Editing a nanobody against a Sphingomonadales SH3 domain-containing protein

The target was an SH3 domain-containing protein from Sphingomonadales, possibly just one domain of it: MKNSDISSALATPPPSSGPARKSFALQGRTARLDPRTNAVRPDLADVRLAEYVFAPHYAAPLSYRTNAPATLREGRRPDSAVLAELKAGEAFEVLELAGGHAWGIAPLLGLVGYCDAALLEKVQ

The starting nanobody, numbered sequentially rather than by an antibody scheme: EVQLVESGGGLVQPGRSLTLSCAASGFINSDSHKGWYRQAPGKQRELVAAIIDGEIFYADSVKGRFTISRDNAKNSIYLQMNSLRPEDTALYYCAIQQKDEEDDDRDNITIYWGQGTQVTVSS

Co-folded model of the target and the binder:
Amino acid sequence: MKNSDISSALATPPPSSGPARKSFALQGRTARLDPRTNAVRPDLADVRLAEYVFAPHYAAPLSYRTNAPATLREGRRPDSAVLAELKAGEAFEVLELAGGHAWGIAPLLGLVGYCDAALLEKVQ
Amino acid sequence: EVQLVESGGGLVQPGRSLTLSCAASGFINSDSHKGWYRQAPGKQRELVAAIIDGEIFYADSVKGRFTISRDNAKNSIYLQMNSLRPEDTALYYCAIQQKDEEDDDRDNITIYWGQGTQVTVSS
């Protein structure tokens, strides 16, 4: 898997009380997380990663979907690298809405990034 | 490769103080995030205190009682814990989070954890 590494990083359980020998801890007490596949930023992380992500704040994902085709990017600027194109009606788990952008997870693709908040609607 | 060695934990009575120390070895970026987490039995690991971009953050449960500090010359991070309570009983971890500078892969974030030092507050 991926990313994130390992155990703390993927369908992994909460951290243990001892040394980090969880499902991802093949590298001792080091966790390596790719922010394109793990919802982690310096200021905010997905609460499901709390056992191995050092962040001052955590958010629980909220269910949204695209209301039109949307571009998923690594950053919020228009020149940020494109990670994928999302189809209309595709699920998106939002962790933060700010400045006209949503940061979150495209669960079908396993990718994390930014898309235009105007192209998303909360699942009712 | 960063390695972290924690010390200073122990068994103490309520109301007493402890100082935790974390000695780091290896290259630490100037913009790394440094801090302390703890995990009590049956609970998720939680952030206790952190230094992020020169700003200091504390969990609400420890504000006014705990103080995080650092000594850059010794590459060390400290947690002064005053007025300890039974609720502070936990395994305390030092952590450093930084970008992977070794291969200049700005996409990855690496979090280094120590083994943890036990703090037990019992009357």
């Amino acid at each position: 898997m991926k990313n994130s590494d390992i155990s703390s990083a993927l369908a992994t359980p909460p951290p243990s009380s001892g040394p980090a020998r969880k499902s991802f801890a093949l590298q001792g007490r080091t966790a390596r997380l790719d922010p394109r596949t793990n919802a982690v930023r310096p200021d905010l992380a997905d609460v499901r990663l709390a056992e191995y992500v050092f962040a001052p704040h955590y958010a629980a994902p909220l269910s949204y979907r695209t209301n039109a085709p949307a571009t998923l990017r690594e950053g919020r600027r228009p020149d940020s690298a494109v990670l994928a194109e999302l189809k209309a009606g595709e699920a998106f788990e939002v962790l933060e809405l700010a400045g006209g952008h949503a940061w979150g997870i495209a669960p079908l693709l396993g990718l994390v990034g930014y898309c235009d908040a105007a192209l998303l609607e909360k699942v009712q | 490769e960063v390695q972290l060695v924690e010390s200073g934990g122990g068994l103490v009575q309520p109301g007493r103080s402890l100082t935790l120390s974390c000695a780091a070895s290896g290259f630490i970026n100037s913009d790394s995030h440094k801090g302390w987490y703890r995990q009590a039995p049956g609970k998720q690991r939680e952030l206790v205190a952190a230094i992020i971009d020169g700003e200091i953050f504390y969990a609400d449960s420890v504000k006014g009682r705990f103080t995080i500090s650092r000594d850059n010359a010794k590459n060390s991070i400290y947690l002064q814990m005053n007025s300890l309570r039974p609720e502070d009983t936990a395994l305390y971890y030092c952590a450093i989070q930084q970008k992977d500078e070794e291969d200049d892969d700005r996409d990855n974030i690496t979090i280094y954890w120590g083994q943890g030092t036990q703090v037990t507050v019992s009357s």

All structures and binding effects here were computed, not measured, and could be mistaken.

1. For Ile109→Tyr plus Ile111→Asn, both in CDR3, predicted binding was lower than for the starting design. Neither version settled into a reliable position on the target, so there were no trustworthy contacts to explain the drop, and neither edit could be blamed alone. The starting design remained the parent, the best design so far and the base for the next candidate.

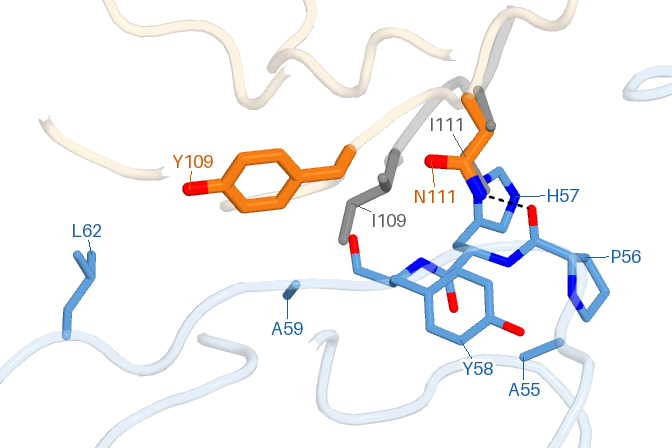
Ile109→Tyr and Ile111→Asn near target Ala55, Pro56, His57 and Tyr58, with old side chains in gray, new ones in orange and target residues in blue. Throughout, dashed lines are the polar contacts of just the one model drawn; a bond that most other predictions lack is treated as absent in the text.

2. With His33→Ala in CDR1, the binder was predicted to hold the target more firmly. Where the parent had no dependable pose, this candidate docked with its new alanine against target Phe54. Trading a bulky, polar ring for a methyl group plausibly made room for that phenylalanine and gave it a nonpolar surface to rest on. The edit was carried forward.

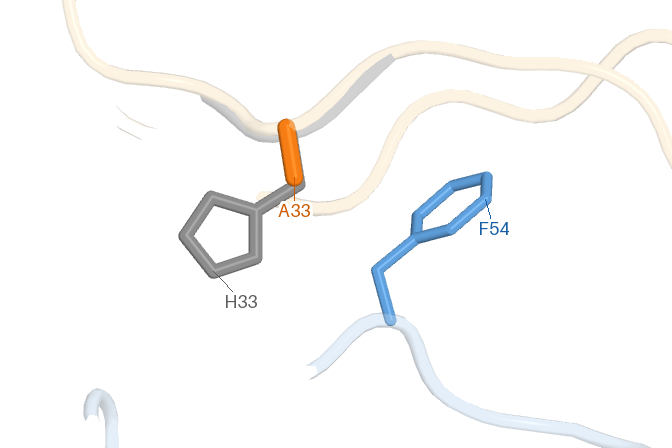
His33→Ala beside target Phe54.

3. Ile111→Asn in CDR3, on its own this time, amounted to a large downgrade to predicted binding. In the parent, Ile111 hydrogen-bonded backbone to backbone with target Ala31 and packed against target Leu33 and Val53. With asparagine, the binder could no longer be placed with confidence. An amide is costly to strip of water and probably made a poor partner for those aliphatic side chains. The parent stayed.

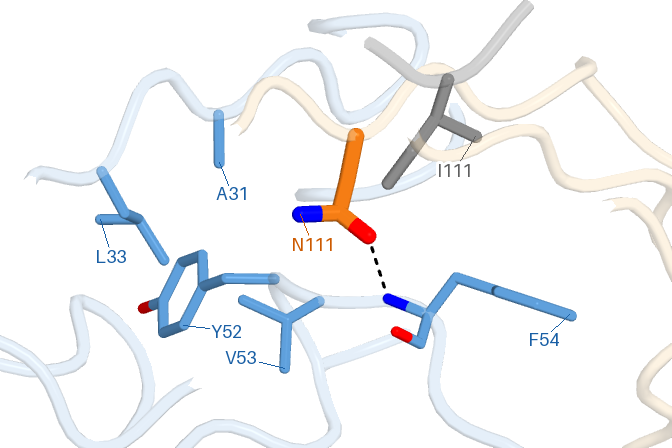
Ile111→Asn among target Ala31, Leu33, Tyr52, Val53 and Phe54.

4. The binder was changed by Tyr58→Gly in CDR2 and Asn108→Tyr in CDR3, and what followed was enhanced binding in the model. Binder Tyr58 had only grazed target Met1, and the glycine made no lasting contact. Binder Asn108 had brushed the target from Arg32 to Pro35, whereas the tyrosine packed against Arg32 and Asp34. Elsewhere, binder Ile111 traded target Leu33 for target Tyr52, and binder Trp113 gained target Thr30. An aromatic face suits an arginine, making Tyr108 a tempting explanation, but the edits were never separated. Both were carried forward.

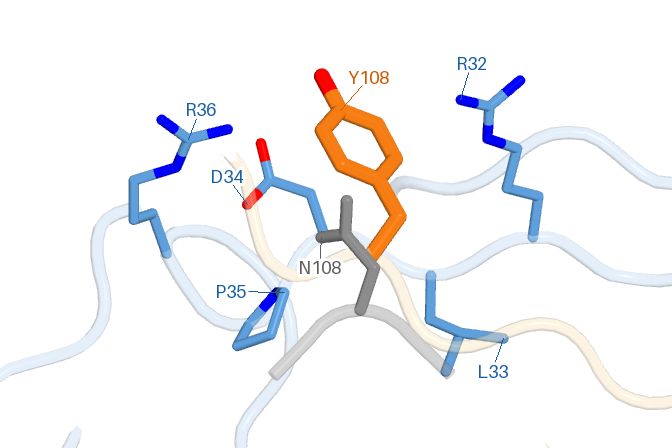
Asn108→Tyr alongside target Arg32 through Arg36.

5. Ile52→Tyr in CDR2 was expected, if tested, to come out ahead of the parent. The isoleucine had lain against target Phe54, Ala55 and Pro56, and the tyrosine kept Phe54 and Pro56. The pose shifted, bringing binder Phe57 onto target Phe54 and binder Glu102 into a salt bridge with target Arg32. Binder Tyr37 gave up packing on target Glu51 and Phe54, along with a hydrogen bond to the target Val53 backbone. The gain may have come from the new ring, the reseating or both. This candidate became the parent.

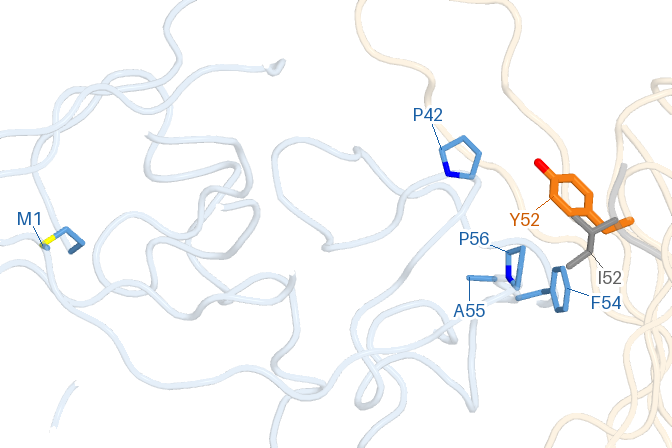
Ile52→Tyr with target Pro42, Phe54, Ala55 and Pro56.

6. For Ile109→Leu in CDR3, predicted binding was about steady. Although the pose moved, leucine preserved both the main-chain hydrogen bond with target Leu33 and the packing against target Val40. The two side chains are hydrophobic isomers, and the position of the branch seemed to matter little here. The parent kept its isoleucine.

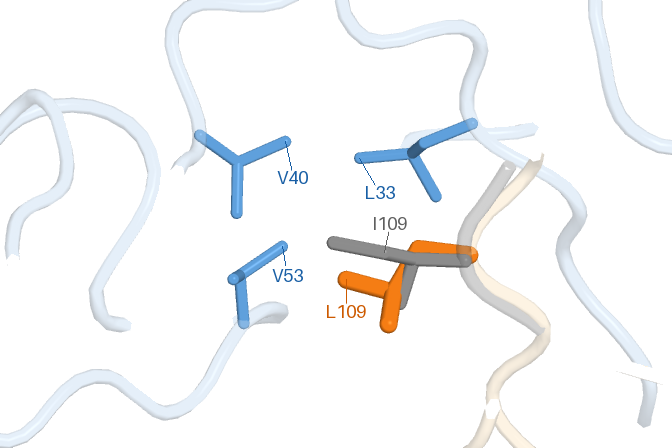
Ile109→Leu near target Leu33, Val40 and Val53.

7. With Ile111→Asn on the current parent, the modelled binder held the target far less firmly. The asparagine retained the backbone bond to target Ala31 and the contact with Val53, but left Leu33 for Phe54, packing there and hydrogen-bonding to its backbone. As the pose shifted, binder Tyr52 and Phe57 came off target Phe54, and binder Tyr37 swapped its bond to that residue's backbone for one to target Tyr58. The new contacts apparently did not repay the lost hydrophobic packing, and the edit was dropped.

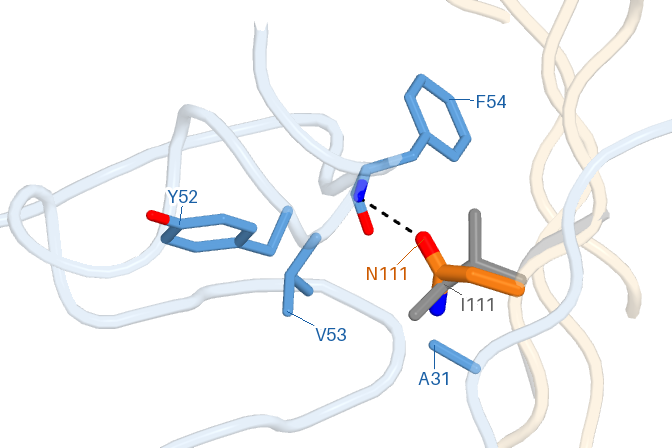
Ile111→Asn with target Ala31, Tyr52, Val53 and Phe54.

8. Phe57→Asn in CDR2 counted as a downgrade to computed binding. The phenylalanine had covered both target Phe54 and Pro56, while the asparagine, in a shifted pose, packed only against Phe54. Aromatic rings sit well against proline, and a short polar side chain probably could not supply the same surface. The parent was retained.

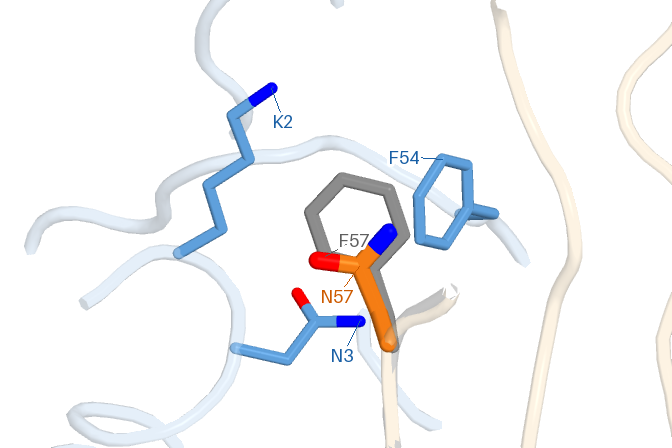
Phe57→Asn with target Lys2, Asn3 and Phe54.

9. The binder was changed by Ala50→Asp in CDR2 and Asp100→Leu in CDR3, and the predicted result was impaired binding. Binder residue 50 touched target Phe54 before and after, while residue 100 had no stable target contact in either form. The pose rearranged much as in candidate 7, taking binder Tyr52 and Phe57 off target Phe54. A carboxylate pressed against that nonpolar ring was a reasonable suspect, but the leucine could also have contributed. Neither edit was kept.

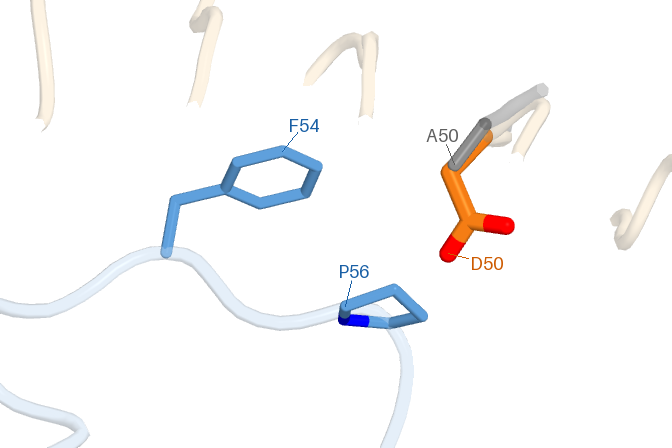
Ala50→Asp beside target Phe54 and Pro56.

10. If tested, Gln97→Leu in CDR3 was expected to finish far behind the parent. The glutamine had both packed against target Phe54 and hydrogen-bonded to its backbone. Leucine kept the packing and added target Pro42, but its side chain cannot hydrogen-bond. In the altered pose, binder Tyr37 also lost its bond to that backbone, binder Tyr52 left target Phe54, and binder Gln44 stopped packing on target Glu51. The amide likely helped position the binder in a way that extra hydrophobic surface could not. Gln97 stayed.

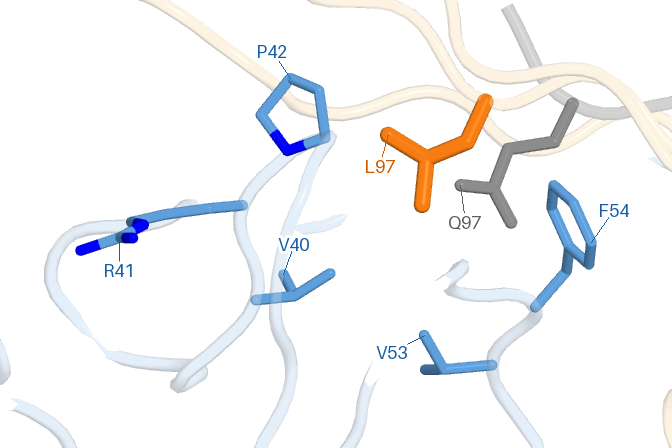
Gln97→Leu among target Val40, Arg41, Pro42, Val53 and Phe54.

11. For Lys34→Glu in CDR1 combined with Ile111→Asn in CDR3, predicted binding was much lower. The lysine had made no persistent target contact, and the glutamate merely skimmed target Phe54. Binder Asn111 again exchanged target Leu33 for Phe54, and binder Tyr52 and Phe57 again lost their hold on that ring. Since Ile111→Asn alone had caused a large drop on the same parent, it was enough to account for this one. Both edits were discarded.

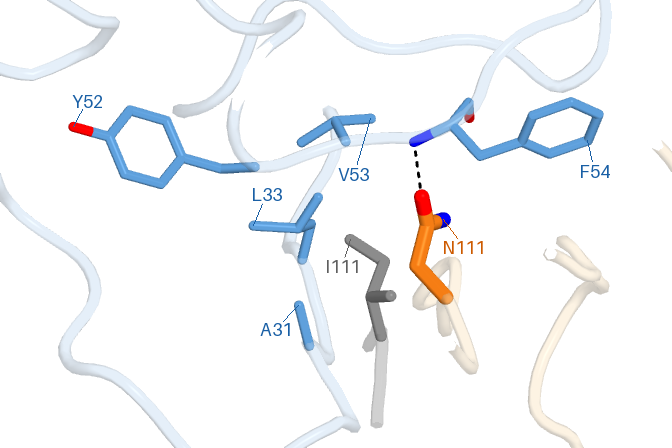
Ile111→Asn in the double edit, with target Ala31, Leu33, Val53 and Phe54.

12. With Thr110→Glu in CDR3, the binder was predicted to grip the target much less firmly. The threonine had only light contact with target Thr30, Ala31 and Arg32, and the glutamate with the last two, so local contacts explained little. However, its neighbours Ile109 and Ile111 both paired with the backbone of a target strand. Threonine favors an extended backbone and may have supported that pairing. The pose also moved, pulling binder Tyr52 off target Phe54. The parent stood.

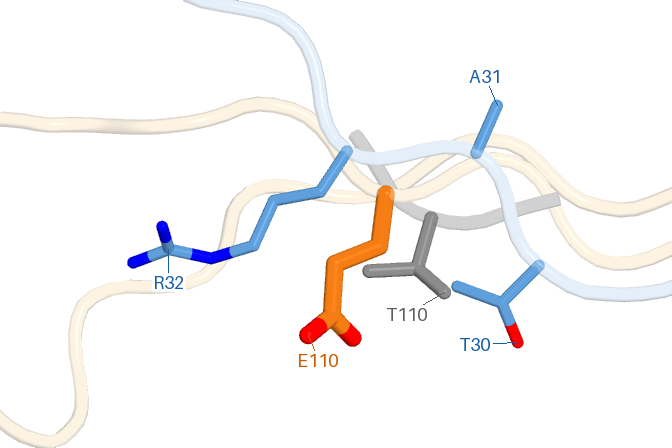
Thr110→Glu opposite target Thr30, Ala31 and Arg32.

13. Lys34→Glu alone was a roughly neutral edit for predicted binding. Neither side chain at this CDR1 position engaged the target consistently, which probably explained why reversing the charge mattered so little. A shift in pose let binder Arg45 hydrogen-bond to the backbone of target Glu51, without clear benefit. The result supported Ile111→Asn as the problem in candidate 11. The edit was not carried forward.

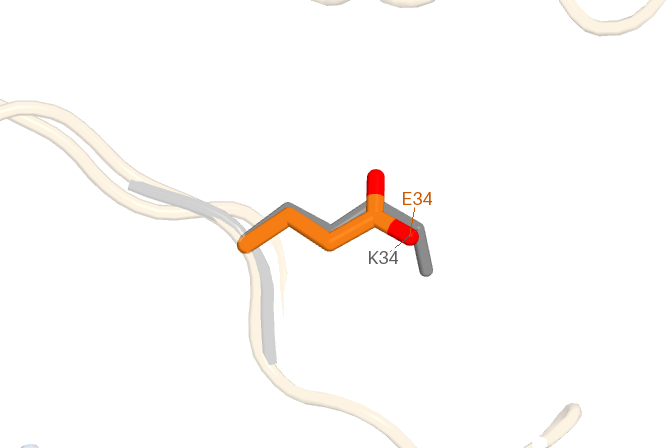
Lys34→Glu, with no target residue close enough to be drawn.

14. The binder was changed by Tyr52→Phe in CDR2, with essentially no net effect on computed binding. Phenylalanine rested against target Phe54 and Pro56 just as tyrosine had. The hydroxyl therefore looked dispensable, suggesting that the earlier gain over isoleucine came from the aromatic ring. The parent kept its tyrosine.

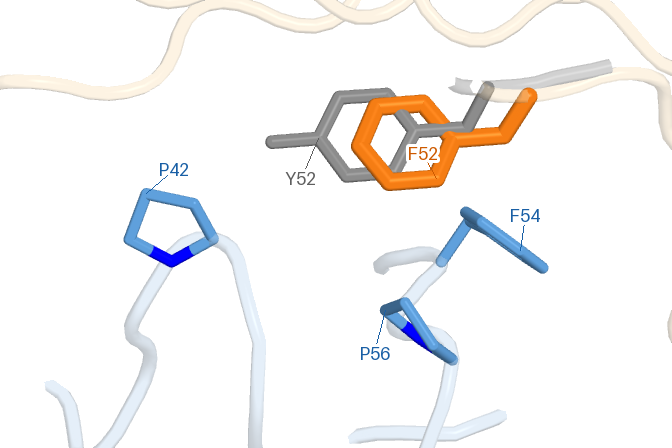
Tyr52→Phe with target Pro42, Phe54 and Pro56.

15. In a test, Phe57→Gly in CDR2 was expected to trail the parent by a wide margin. Packing against target Phe54 and Pro56 gave way to glancing contact with target Pro56 and His57, and the shifted pose also took binder Tyr52 off target Phe54. Read alongside candidate 8, this suggested that the penalty grew as more of the side chain was removed, though glycine may also have loosened the backbone. Phe57 stayed.

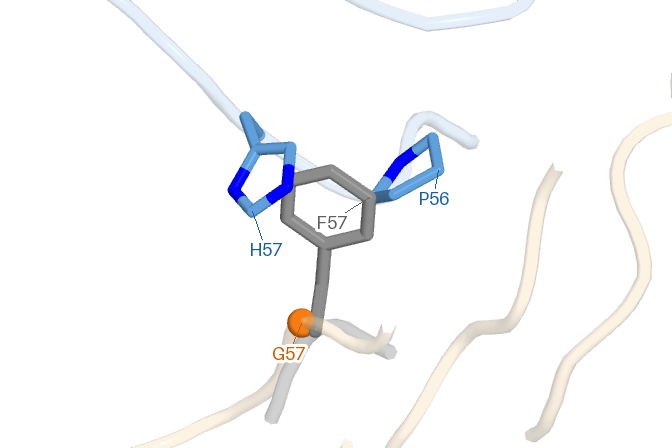
Phe57→Gly near target Pro56 and His57.

16. For Asp100→Glu in CDR3, modelled binding was far lower. The aspartate had no regular partner on the target, whereas the longer glutamate formed a salt bridge with target Arg32, and a change in pose brought binder Tyr52 against target Pro42. These gains did not explain the result. Aspartate may have helped shape the loop, which would also fit candidate 9, but that remained a guess. The edit was dropped.

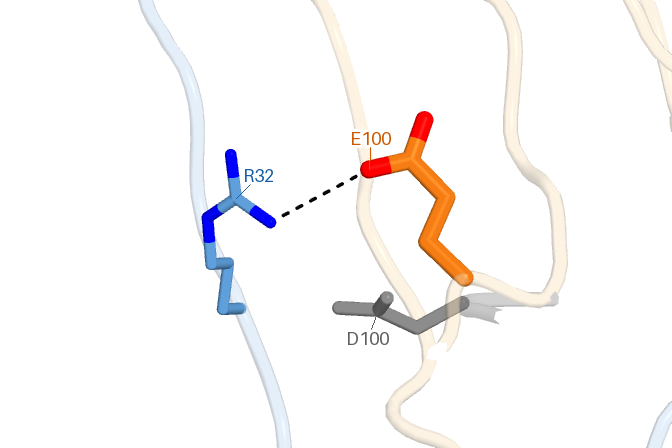
Asp100→Glu with target Arg32.

17. With Thr110→Tyr in CDR3, the binder's predicted hold on the target was far weaker. Where threonine had made only faint contact, tyrosine packed against target Arg32 and hydrogen-bonded to it. But the binder moved: its Tyr37 lost the bond to the target Phe54 backbone, its Tyr52 left that ring, and its Gln44 stopped packing on target Glu51. Glutamate had caused the same losses, so threonine's small, beta-branched shape probably mattered more than direct contact. The parent was unchanged.

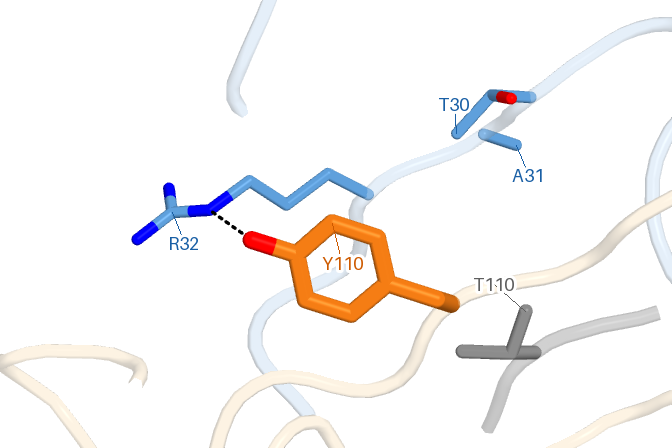
Thr110→Tyr opposite target Thr30, Ala31 and Arg32.

The best design overall was candidate 5, carrying His33→Ala, Ile52→Tyr, Tyr58→Gly and Asn108→Tyr. It had a confidently modelled interface and was predicted to bind far better than the starting nanobody.

Its sequence: EVQLVESGGGLVQPGRSLTLSCAASGFINSDSAKGWYRQAPGKQRELVAAIYDGEIFGADSVKGRFTISRDNAKNSIYLQMNSLRPEDTALYYCAIQQKDEEDDDRDYITIYWGQGTQVTVSS

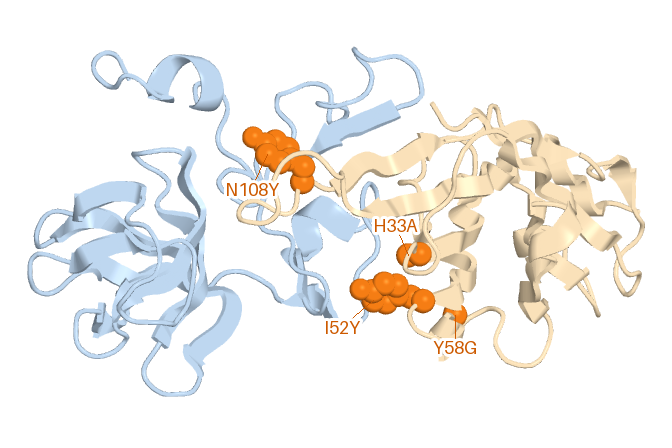
The whole final complex, with the target in pale blue, the binder in pale orange and side chains that differ from the start as orange spheres.

The predictions favored a binder that engaged two patches. At the first, target Phe54 was surrounded by binder Ala33, Leu47, Ala50, Tyr52 and Phe57, with the last two also covering target Pro56. This arrangement called for a small residue at binder position 33, probably an uncharged one at 50, and aromatic rings at 52 and 57. Binder Gln97 and Tyr37 supplied hydrogen bonds to the target Phe54 backbone.

At the second patch, binder Ile109, Ile111 and Trp113 paired with the target backbone from Arg29 to Leu33. Here the predictions favored isoleucine or leucine at binder position 109, threonine at 110 and a hydrophobic side chain at 111. Binder Tyr108 and Glu102 engaged target Arg32, though their individual contributions were never isolated.

The predictions argued against asparagine at binder position 111, larger replacements for Thr110, and removing either the ring at 57 or the amide at 97. They also favored leaving binder Asp100 alone. A new hydrogen bond or salt bridge was a poor guide by itself, since several candidates gained one, shifted their pose and were predicted to bind far worse.